Reading the interface between a nanobody and a MerR family regulator

The target is a MerR family transcriptional regulator from Actinomycetes, or possibly one domain of it: MYAISVAASMVSMEIQNLRVYERRGLLRPDRTEGGTRLYSADDVARLARIRDLLADGLNLAGVARVLDLEDEVDRLRARLDEAGDESGNESGDESGDESGDERRESA

The starting binder is a nanobody (VHH) of 117 residues: QWQLVESGGGLVQAGGSLRLSCTASGFTISGAMLGWYRQTAGNEREWVAFISIGGITTYADSVKGRFTISRDNAKNTVYLQMNSLKPEDTAVYYCAAMAFILRRTSWGQGTPVTVSS

Backbone model:
């Protein structure tokens, strides 16, 4: 976890811009019990994405829409992985599973 | 599933150069922010450099002007060119990939770098 000044340095942004991005809902850093912002590695990656999109010429509204779409793609891909995992995960070893190996051994 | 493998570490004299490589398997780096960290014994990992999906680079103050991070998406590899090495650069170097898809951070096993005086 990183303090705001460290996170800002890692992505070459000004601290007040990080606060603007949080206020605009583009990221949600954690907070200590004292209310101090803490940025994860994933938060830093999101800040870097915001910087890339701004450098491409998007305004903050465009950045927000791209991030929303990327978040949705992330959710959809996770659901697809769950569907694939369900078919293989419980039996992970389908050629052996049909002979009943795991059921005999597990209680 | 996602795997990163570092190489290129070793022993070098102060003032020398090394190029670290980190090759990904199980995913394409084109959709990930990539970085290098380093760690000395008894300390937390220290951030060294990042390269964004769009190719924007950032560096820790201690390495600016000496280290260059780059990516080759076709080879699925990230590099760290380390020039003008100093004894304080001695550490185990780890690469990291932070993919926006699945919100997953993957780490390599590390490659040791020793810079002798």

The site is mostly helical. The binder's CDR2 reaches target Met10, Val11, Val44, Arg51 and Asp52, while CDR1 lies against target Ala45 and Ala48. CDR3 spans the target helix carrying Ala41 to Arg49 and an acid-rich helix around Asp74. The framework meets target Tyr2 and Met10. Residues are numbered sequentially along each chain, without an antibody numbering scheme.

Every structure here is computed, and every outcome comes from comparing predicted interfaces rather than from measurement. Each design is made from the best one so far, called the template, which is at first the starting binder.

Q: Is the binder predicted to bind the target better with I56K?

A: No, worse. Ile56 in CDR2 rests against target Arg51, and the lysine variant cannot be placed with confidence. A positive charge probably makes a poor neighbour for that arginine.

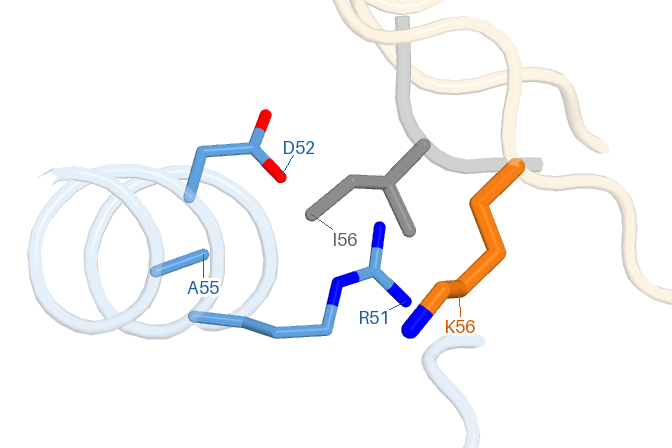
I56K near target Arg51, Asp52 and Ala55, with the old side chain gray, the new one orange and target residues blue. The close-ups each come from a single predicted structure, whose polar contacts are dashed; only those that persist from model to model count as bonds in the text.

Q: Is T58S likely to make the binder stickier toward the target?

A: No, it is predicted to be less sticky. Thr58 in CDR2 hydrogen-bonds to the backbone of target Met10 and packs against Met10 and Val11. The variant has no reliable pose, but serine keeps the hydroxyl, so the missing methyl group may be what matters.

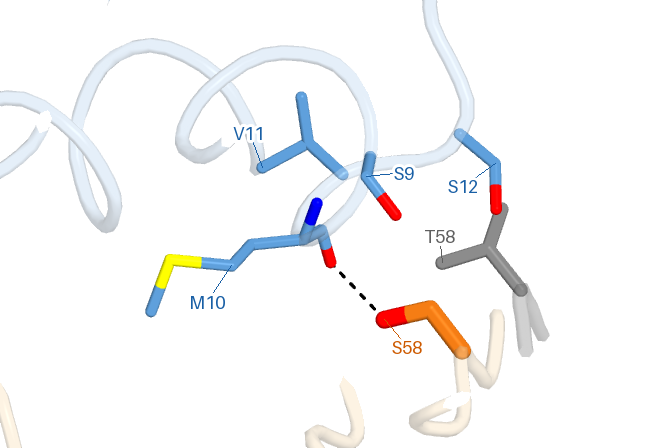
T58S beside target Ser9, Met10, Val11 and Ser12.

Q: Is predicted binding lower or higher after S52M and I101W?

A: Lower. Binder Ser52 hydrogen-bonds to target Asp52, and Ile101 in CDR3 leans on target Arg77. Methionine cannot replace that hydroxyl, and tryptophan adds bulk. The new contacts are uncertain, and either edit could be responsible.

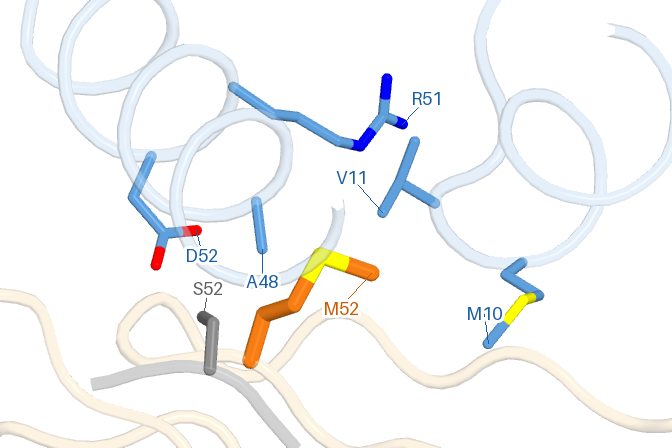
S52M with target Ala48, Arg51 and Asp52.

Q: With S52V and I56L, is the binder expected to become less sticky?

A: Yes, less sticky. Valine removes the hydroxyl that binder Ser52 offers target Asp52, while leucine reshapes the side chain lying on target Arg51. The lost hydrogen bond is a plausible cause, though the edits come together and yield no trustworthy pose.

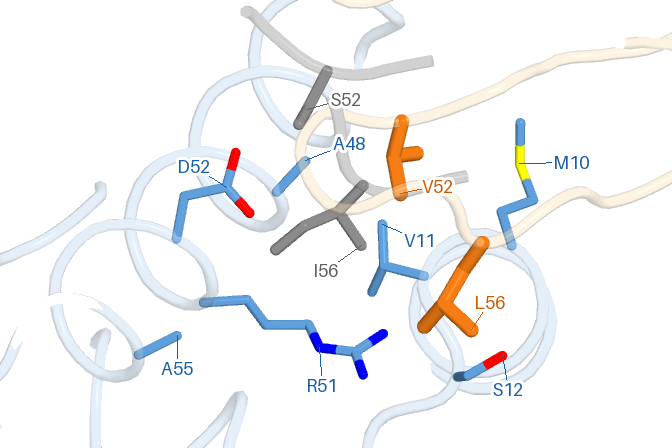
S52V and I56L near target Arg51, Asp52 and Ala55.

Q: Relative to the template, is the design with M33F and S52Y modelled as a tighter or a looser binder?

A: Looser. Met33 in CDR1 covers target Ala45 and Ala48, close to where binder Ser52 meets target Asp52. No clear placement emerges for the variant. Two aromatic rings may be too much for so close an approach to the helix.

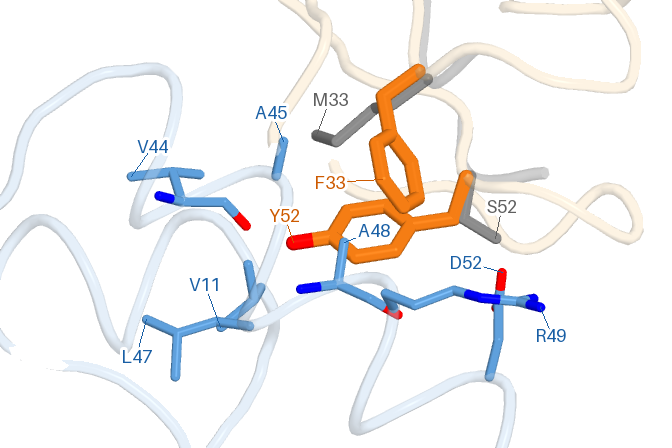
M33F and S52Y laid onto the template's pose, by target Ala45, Ala48 and Asp52.

Q: Do F50Y and I53V give better predicted binding?

A: No, worse. In CDR2, Phe50 sits on target Met10 and Val44, and the backbone of Ile53 hydrogen-bonds to target Asp52. Tyrosine may bring an unwelcome hydroxyl to a greasy patch, or valine may alter the loop. The variant's pose is too uncertain to tell.

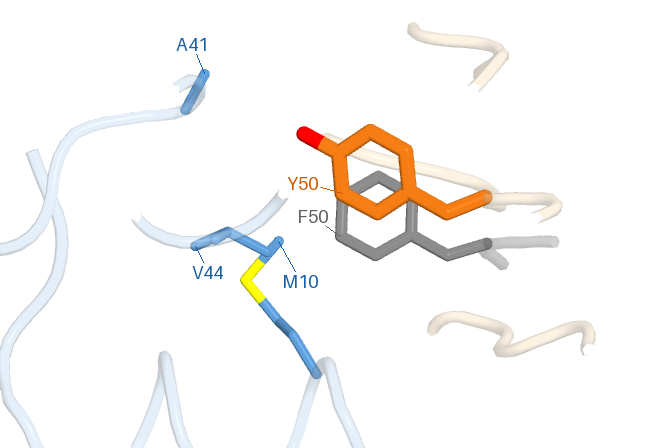
F50Y with target Met10, Ala41 and Val44.

Q: Are M98F and F100W likely to make the binder stickier?

A: No, the prediction is less sticky. In CDR3, Met98 contacts target Ala41 and Ala45, and Phe100 lies across target Ala45, Arg46 and Arg49. The variant finds no convincing fit, perhaps because bulkier side chains crowd this helix face.

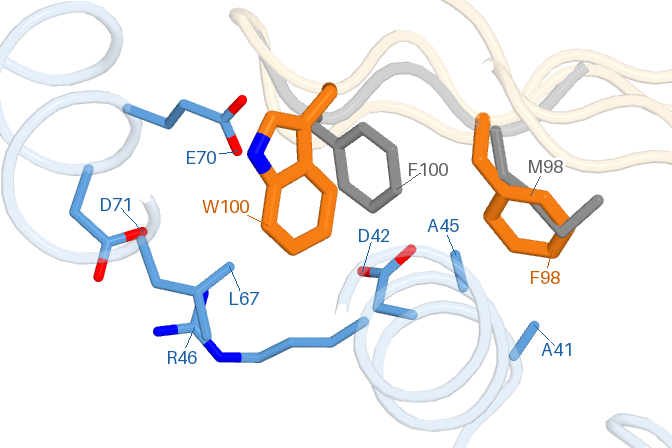
M98F and F100W laid onto the template's pose, near target Ala41, Ala45, Arg46 and Glu70.

Q: Is computed binding lower or higher after L102I and R103L?

A: Lower. Binder Leu102 touches target Ala78 and makes a backbone hydrogen bond to target Asp74. Binder Arg103 forms salt bridges with target Asp71 and Asp74, although it also lies near the like charge of target Arg46. The new arrangement is unresolved, but losing the bridges may cost more than relieving the repulsion gains.

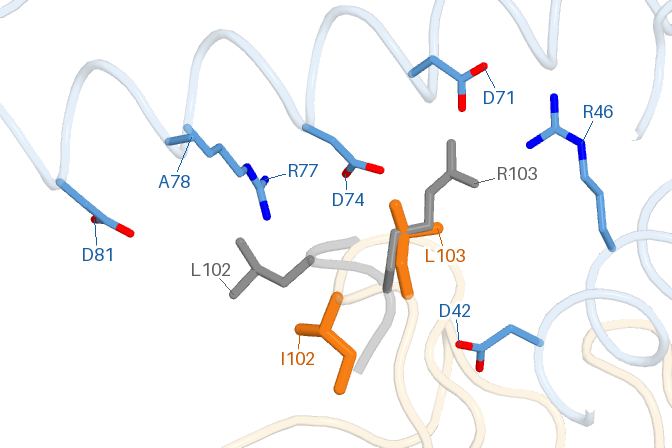
L102I and R103L among target Arg46, Asp71, Asp74 and Ala78.

Q: With F100H, is the binder expected to become less sticky?

A: No, it is predicted to become stickier. Binder His100 keeps phenylalanine's packing against target Ala45, Arg46 and Arg49, and adds hydrogen bonds to target Arg46 and Glu70. A compact ring with polar nitrogens seems to suit these charged surroundings. F100H is carried forward in the template.

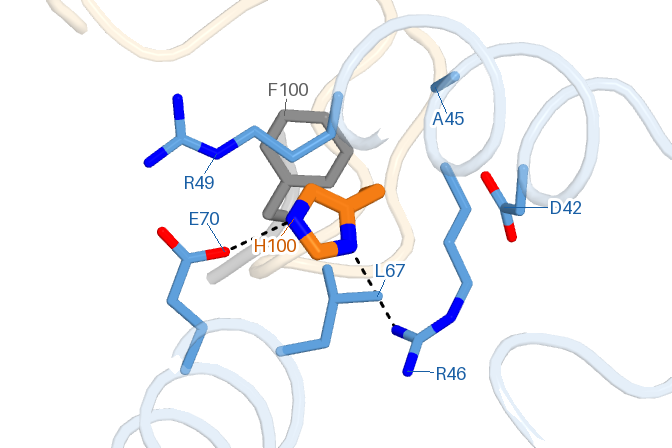
F100H among target Ala45, Arg46, Arg49 and Glu70.

Q: Relative to the template, is the design with A99D and I101R modelled as tighter or looser?

A: Tighter. In this template, binder Ile101 rests on target Glu70. Arg101 packs against target Glu70 and Asp74 and forms a salt bridge with Asp74, despite coming close to target Arg77. Binder Ala99 has no steady contact, and Asp99 only grazes target Asp42. Elsewhere, binder Met33 loses touch with target Ala48, and binder Arg103 loses its bridge to target Asp74. The new charge pair is an appealing explanation, but neither edit is tested alone. Both join the template.

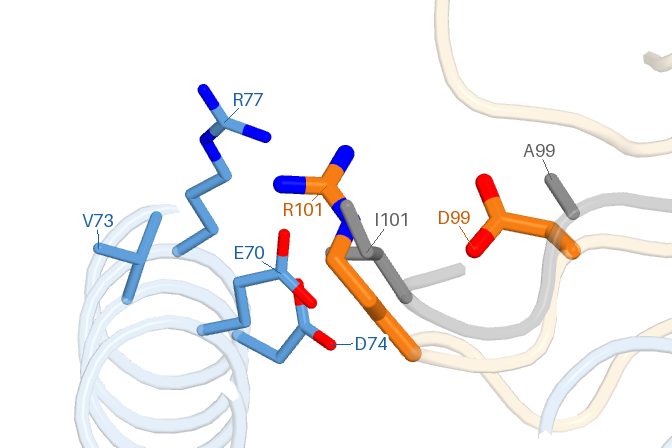
I101R and A99D, with target Glu70, Val73, Asp74 and Arg77.

Q: Is the binder predicted to bind better with M33L and M98F?

A: No, far worse. Binder Met33 now lies on target Val44 and Ala45, and binder Met98 on target Ala41. The variant cannot be positioned reliably. This is a second losing design containing M98F, which suggests, without proving, that a rigid ring fits poorly there.

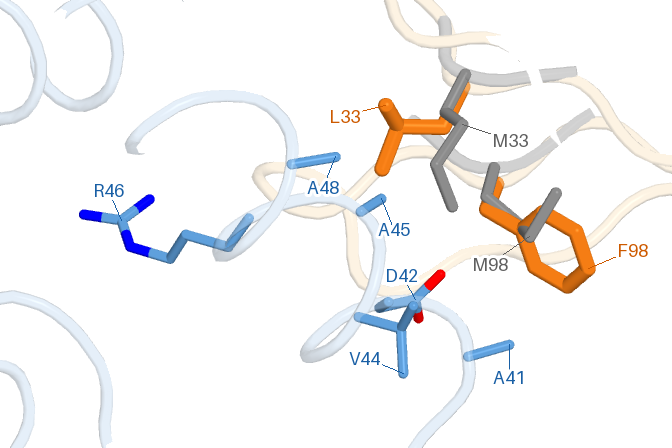
M33L and M98F laid onto the template's pose, by target Ala41, Val44 and Ala45.

Q: Is R104I likely to make the binder stickier?

A: No, it is predicted to be far less sticky. Arg104 in CDR3 merely brushes target Asp42, and the variant has no dependable pose. So slight a contact does not explain so large a loss.

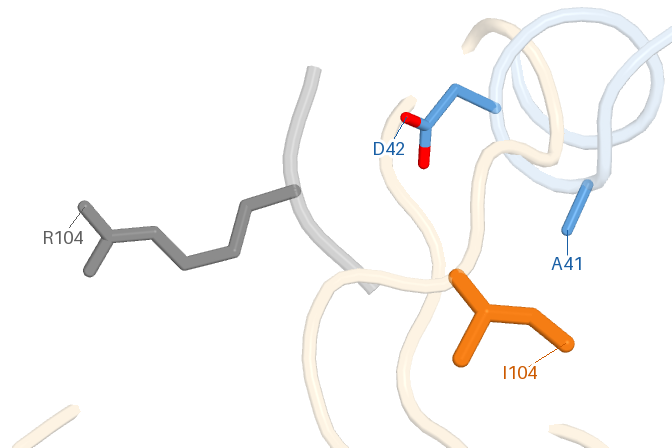
R104I laid onto the template's pose, near target Ala41 and Asp42.

Q: Is predicted binding lower or higher after T58E and D99E?

A: Much lower. Binder Thr58 still holds the backbone of target Met10 and packs against Met10 and Val11, while binder Asp99 hardly reaches target Asp42. The new contacts are unknown. A long, charged glutamate seems ill suited to threonine's snug place, though D99E may contribute too.

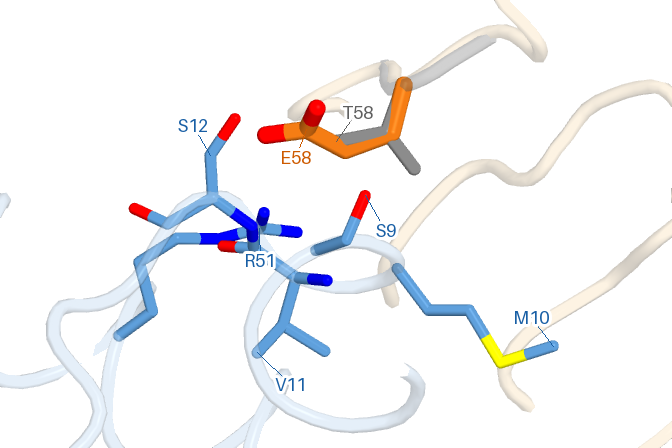
T58E laid onto the template's pose, beside target Met10, Val11 and Ser12.

Q: With T58Y, is the binder expected to become less sticky?

A: Yes, far less. Tyrosine has a hydroxyl, but probably carries it too far out to reproduce the bond from binder Thr58 to the backbone of target Met10, and no credible pose appears. Since serine also loses, threonine's size and shape seem to matter along with its hydroxyl.

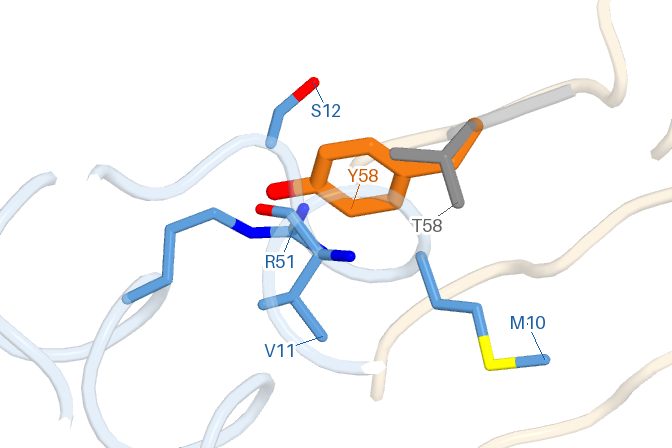
T58Y laid onto the template's pose, with target Met10, Val11, Ser12 and Arg51.

Q: Compared with the template, do I56G and R104N give a tighter or a looser predicted binder?

A: Far looser. Glycine removes the binder side chain that lies on target Arg51 and may make CDR2 floppier. Asparagine replaces the arginine that skims target Asp42. The variant's placement is uncertain, and both positions have been sensitive to single edits, so either could account for this.

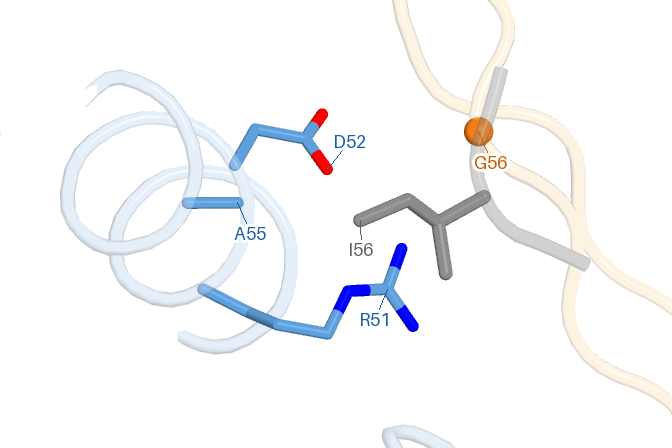
I56G near target Arg51, Asp52 and Ala55.

Q: Do S52Y and I53E give better computed binding?

A: No, far worse. The side chain of binder Ser52 and the backbone of binder Ile53 both hydrogen-bond to target Asp52. The variant has no well-defined fit. A large ring could crowd this aspartate, and a nearby glutamate could repel it.

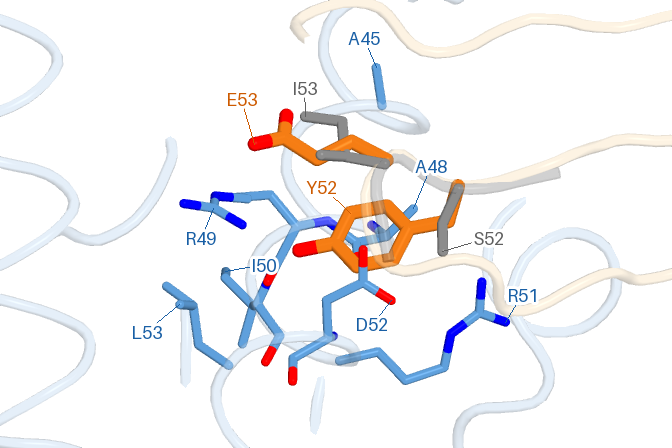
S52Y and I53E laid onto the template's pose, by target Ala48, Arg49 and Asp52.

Q: Are M33L and I56H likely to make the binder stickier?

A: Yes, it is predicted to be stickier. Binder Leu33 keeps methionine's contacts with target Val44 and Ala45 and adds Ala48. Binder His56 gives up isoleucine's packing on target Arg51 and only grazes target Asp52. Meanwhile, binder Thr58 gains contact with target Ser12, and binder His100 loses its hydrogen bond to target Arg46.

Leucine may cover the small hydrophobic patch more fully, but the credit cannot be divided. Its presence here does add to the suspicion that M98F drives the earlier loss with M33L. Both M33L and I56H enter the template.

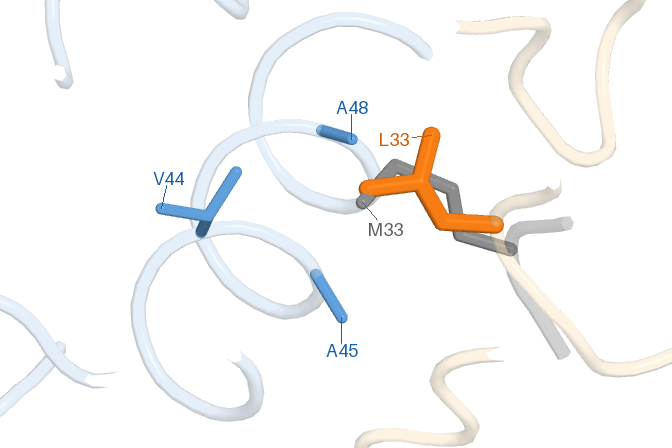
M33L against target Val44, Ala45 and Ala48.

Q: Is predicted binding lower or higher after T105D?

A: Neither; it is essentially the same. Thr105 in CDR3 packs against target Ala41, whereas Asp105 scarcely meets it, and the binder shifts on the target. That contact may be dispensable, or the shift may compensate. The template keeps threonine.

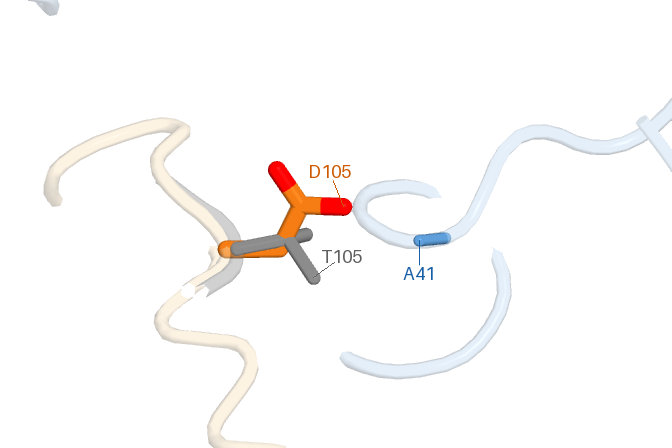
T105D near target Ala41, with the template laid onto the new pose.

Q: With R101W and R103Y, is the binder expected to become less sticky?

A: Yes, far less. Binder Arg101 lies on target Glu70 and forms a salt bridge with target Asp74, while binder Arg103 now only brushes target Asp42. The variant cannot be placed with any assurance. Trading two positive charges for bulky rings probably suits this acidic surface poorly.

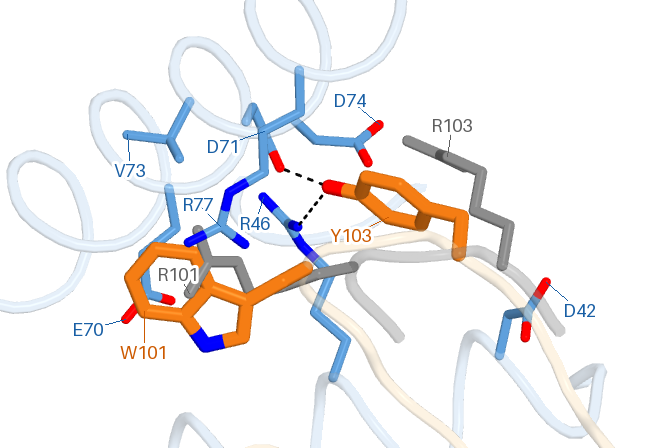
R101W and R103Y among target Asp42, Glu70, Asp74 and Arg77.

The best design overall carries M33L, I56H, A99D, F100H and I101R. It is predicted to bind far better than the start, and its modelled interface is moderately confident.

Its sequence is: QWQLVESGGGLVQAGGSLRLSCTASGFTISGALLGWYRQTAGNEREWVAFISIGGHTTYADSVKGRFTISRDNAKNTVYLQMNSLKPEDTAVYYCAAMDHRLRRTSWGQGTPVTVSS

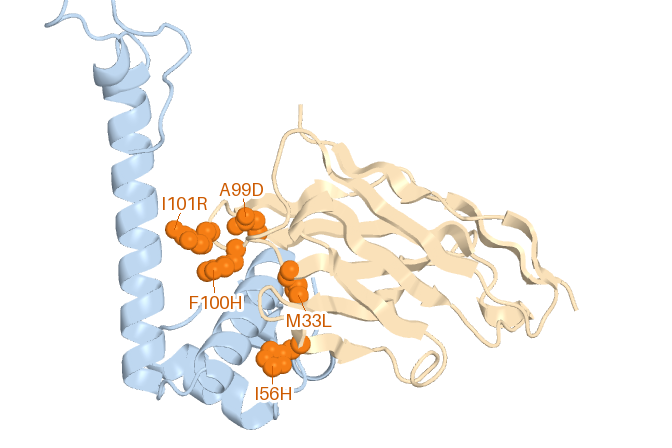
The whole final complex, with the target pale blue, the binder pale orange and the side chains that differ from the start as orange spheres.

What, then, does this target want? The predictions favor hydrophobic side chains over its nonpolar patches. Binder Trp47 and Phe50 cover target Met10, binder Leu33 covers target Val44, Ala45 and Ala48, and binder Met98 meets target Ala41. Leu33 earns its place only in company with binder His56.

Around this packing, they favor closely fitted hydrogen bonds. Binder Ser52 and the backbone of Ile53 and Gly54 hold target Asp52, while binder Thr58 bonds to the backbone of target Met10. Binder Tyr37 bonds to target Tyr2, although, like Trp47 and Gly54, it is never varied.

In CDR3, they favor polar and charged side chains. A compact histidine at 100 lies beside target Arg46 and Arg49, where its packing persists in the best design although its hydrogen bonds do not. An arginine at 101, introduced together with Asp99, faces target Glu70 and Asp74. Binder Arg104 is worth keeping for reasons its contacts do not reveal, while position 105 tolerates aspartate.

The predictions argue against replacing binder Ser52 or Thr58, placing lysine near target Arg51, stripping arginines from CDR3, and adding bulkier aromatic rings against the helices. Much of that evidence comes from paired edits, so the firmest warnings are those tested alone: I56K, T58S, T58Y and R104I.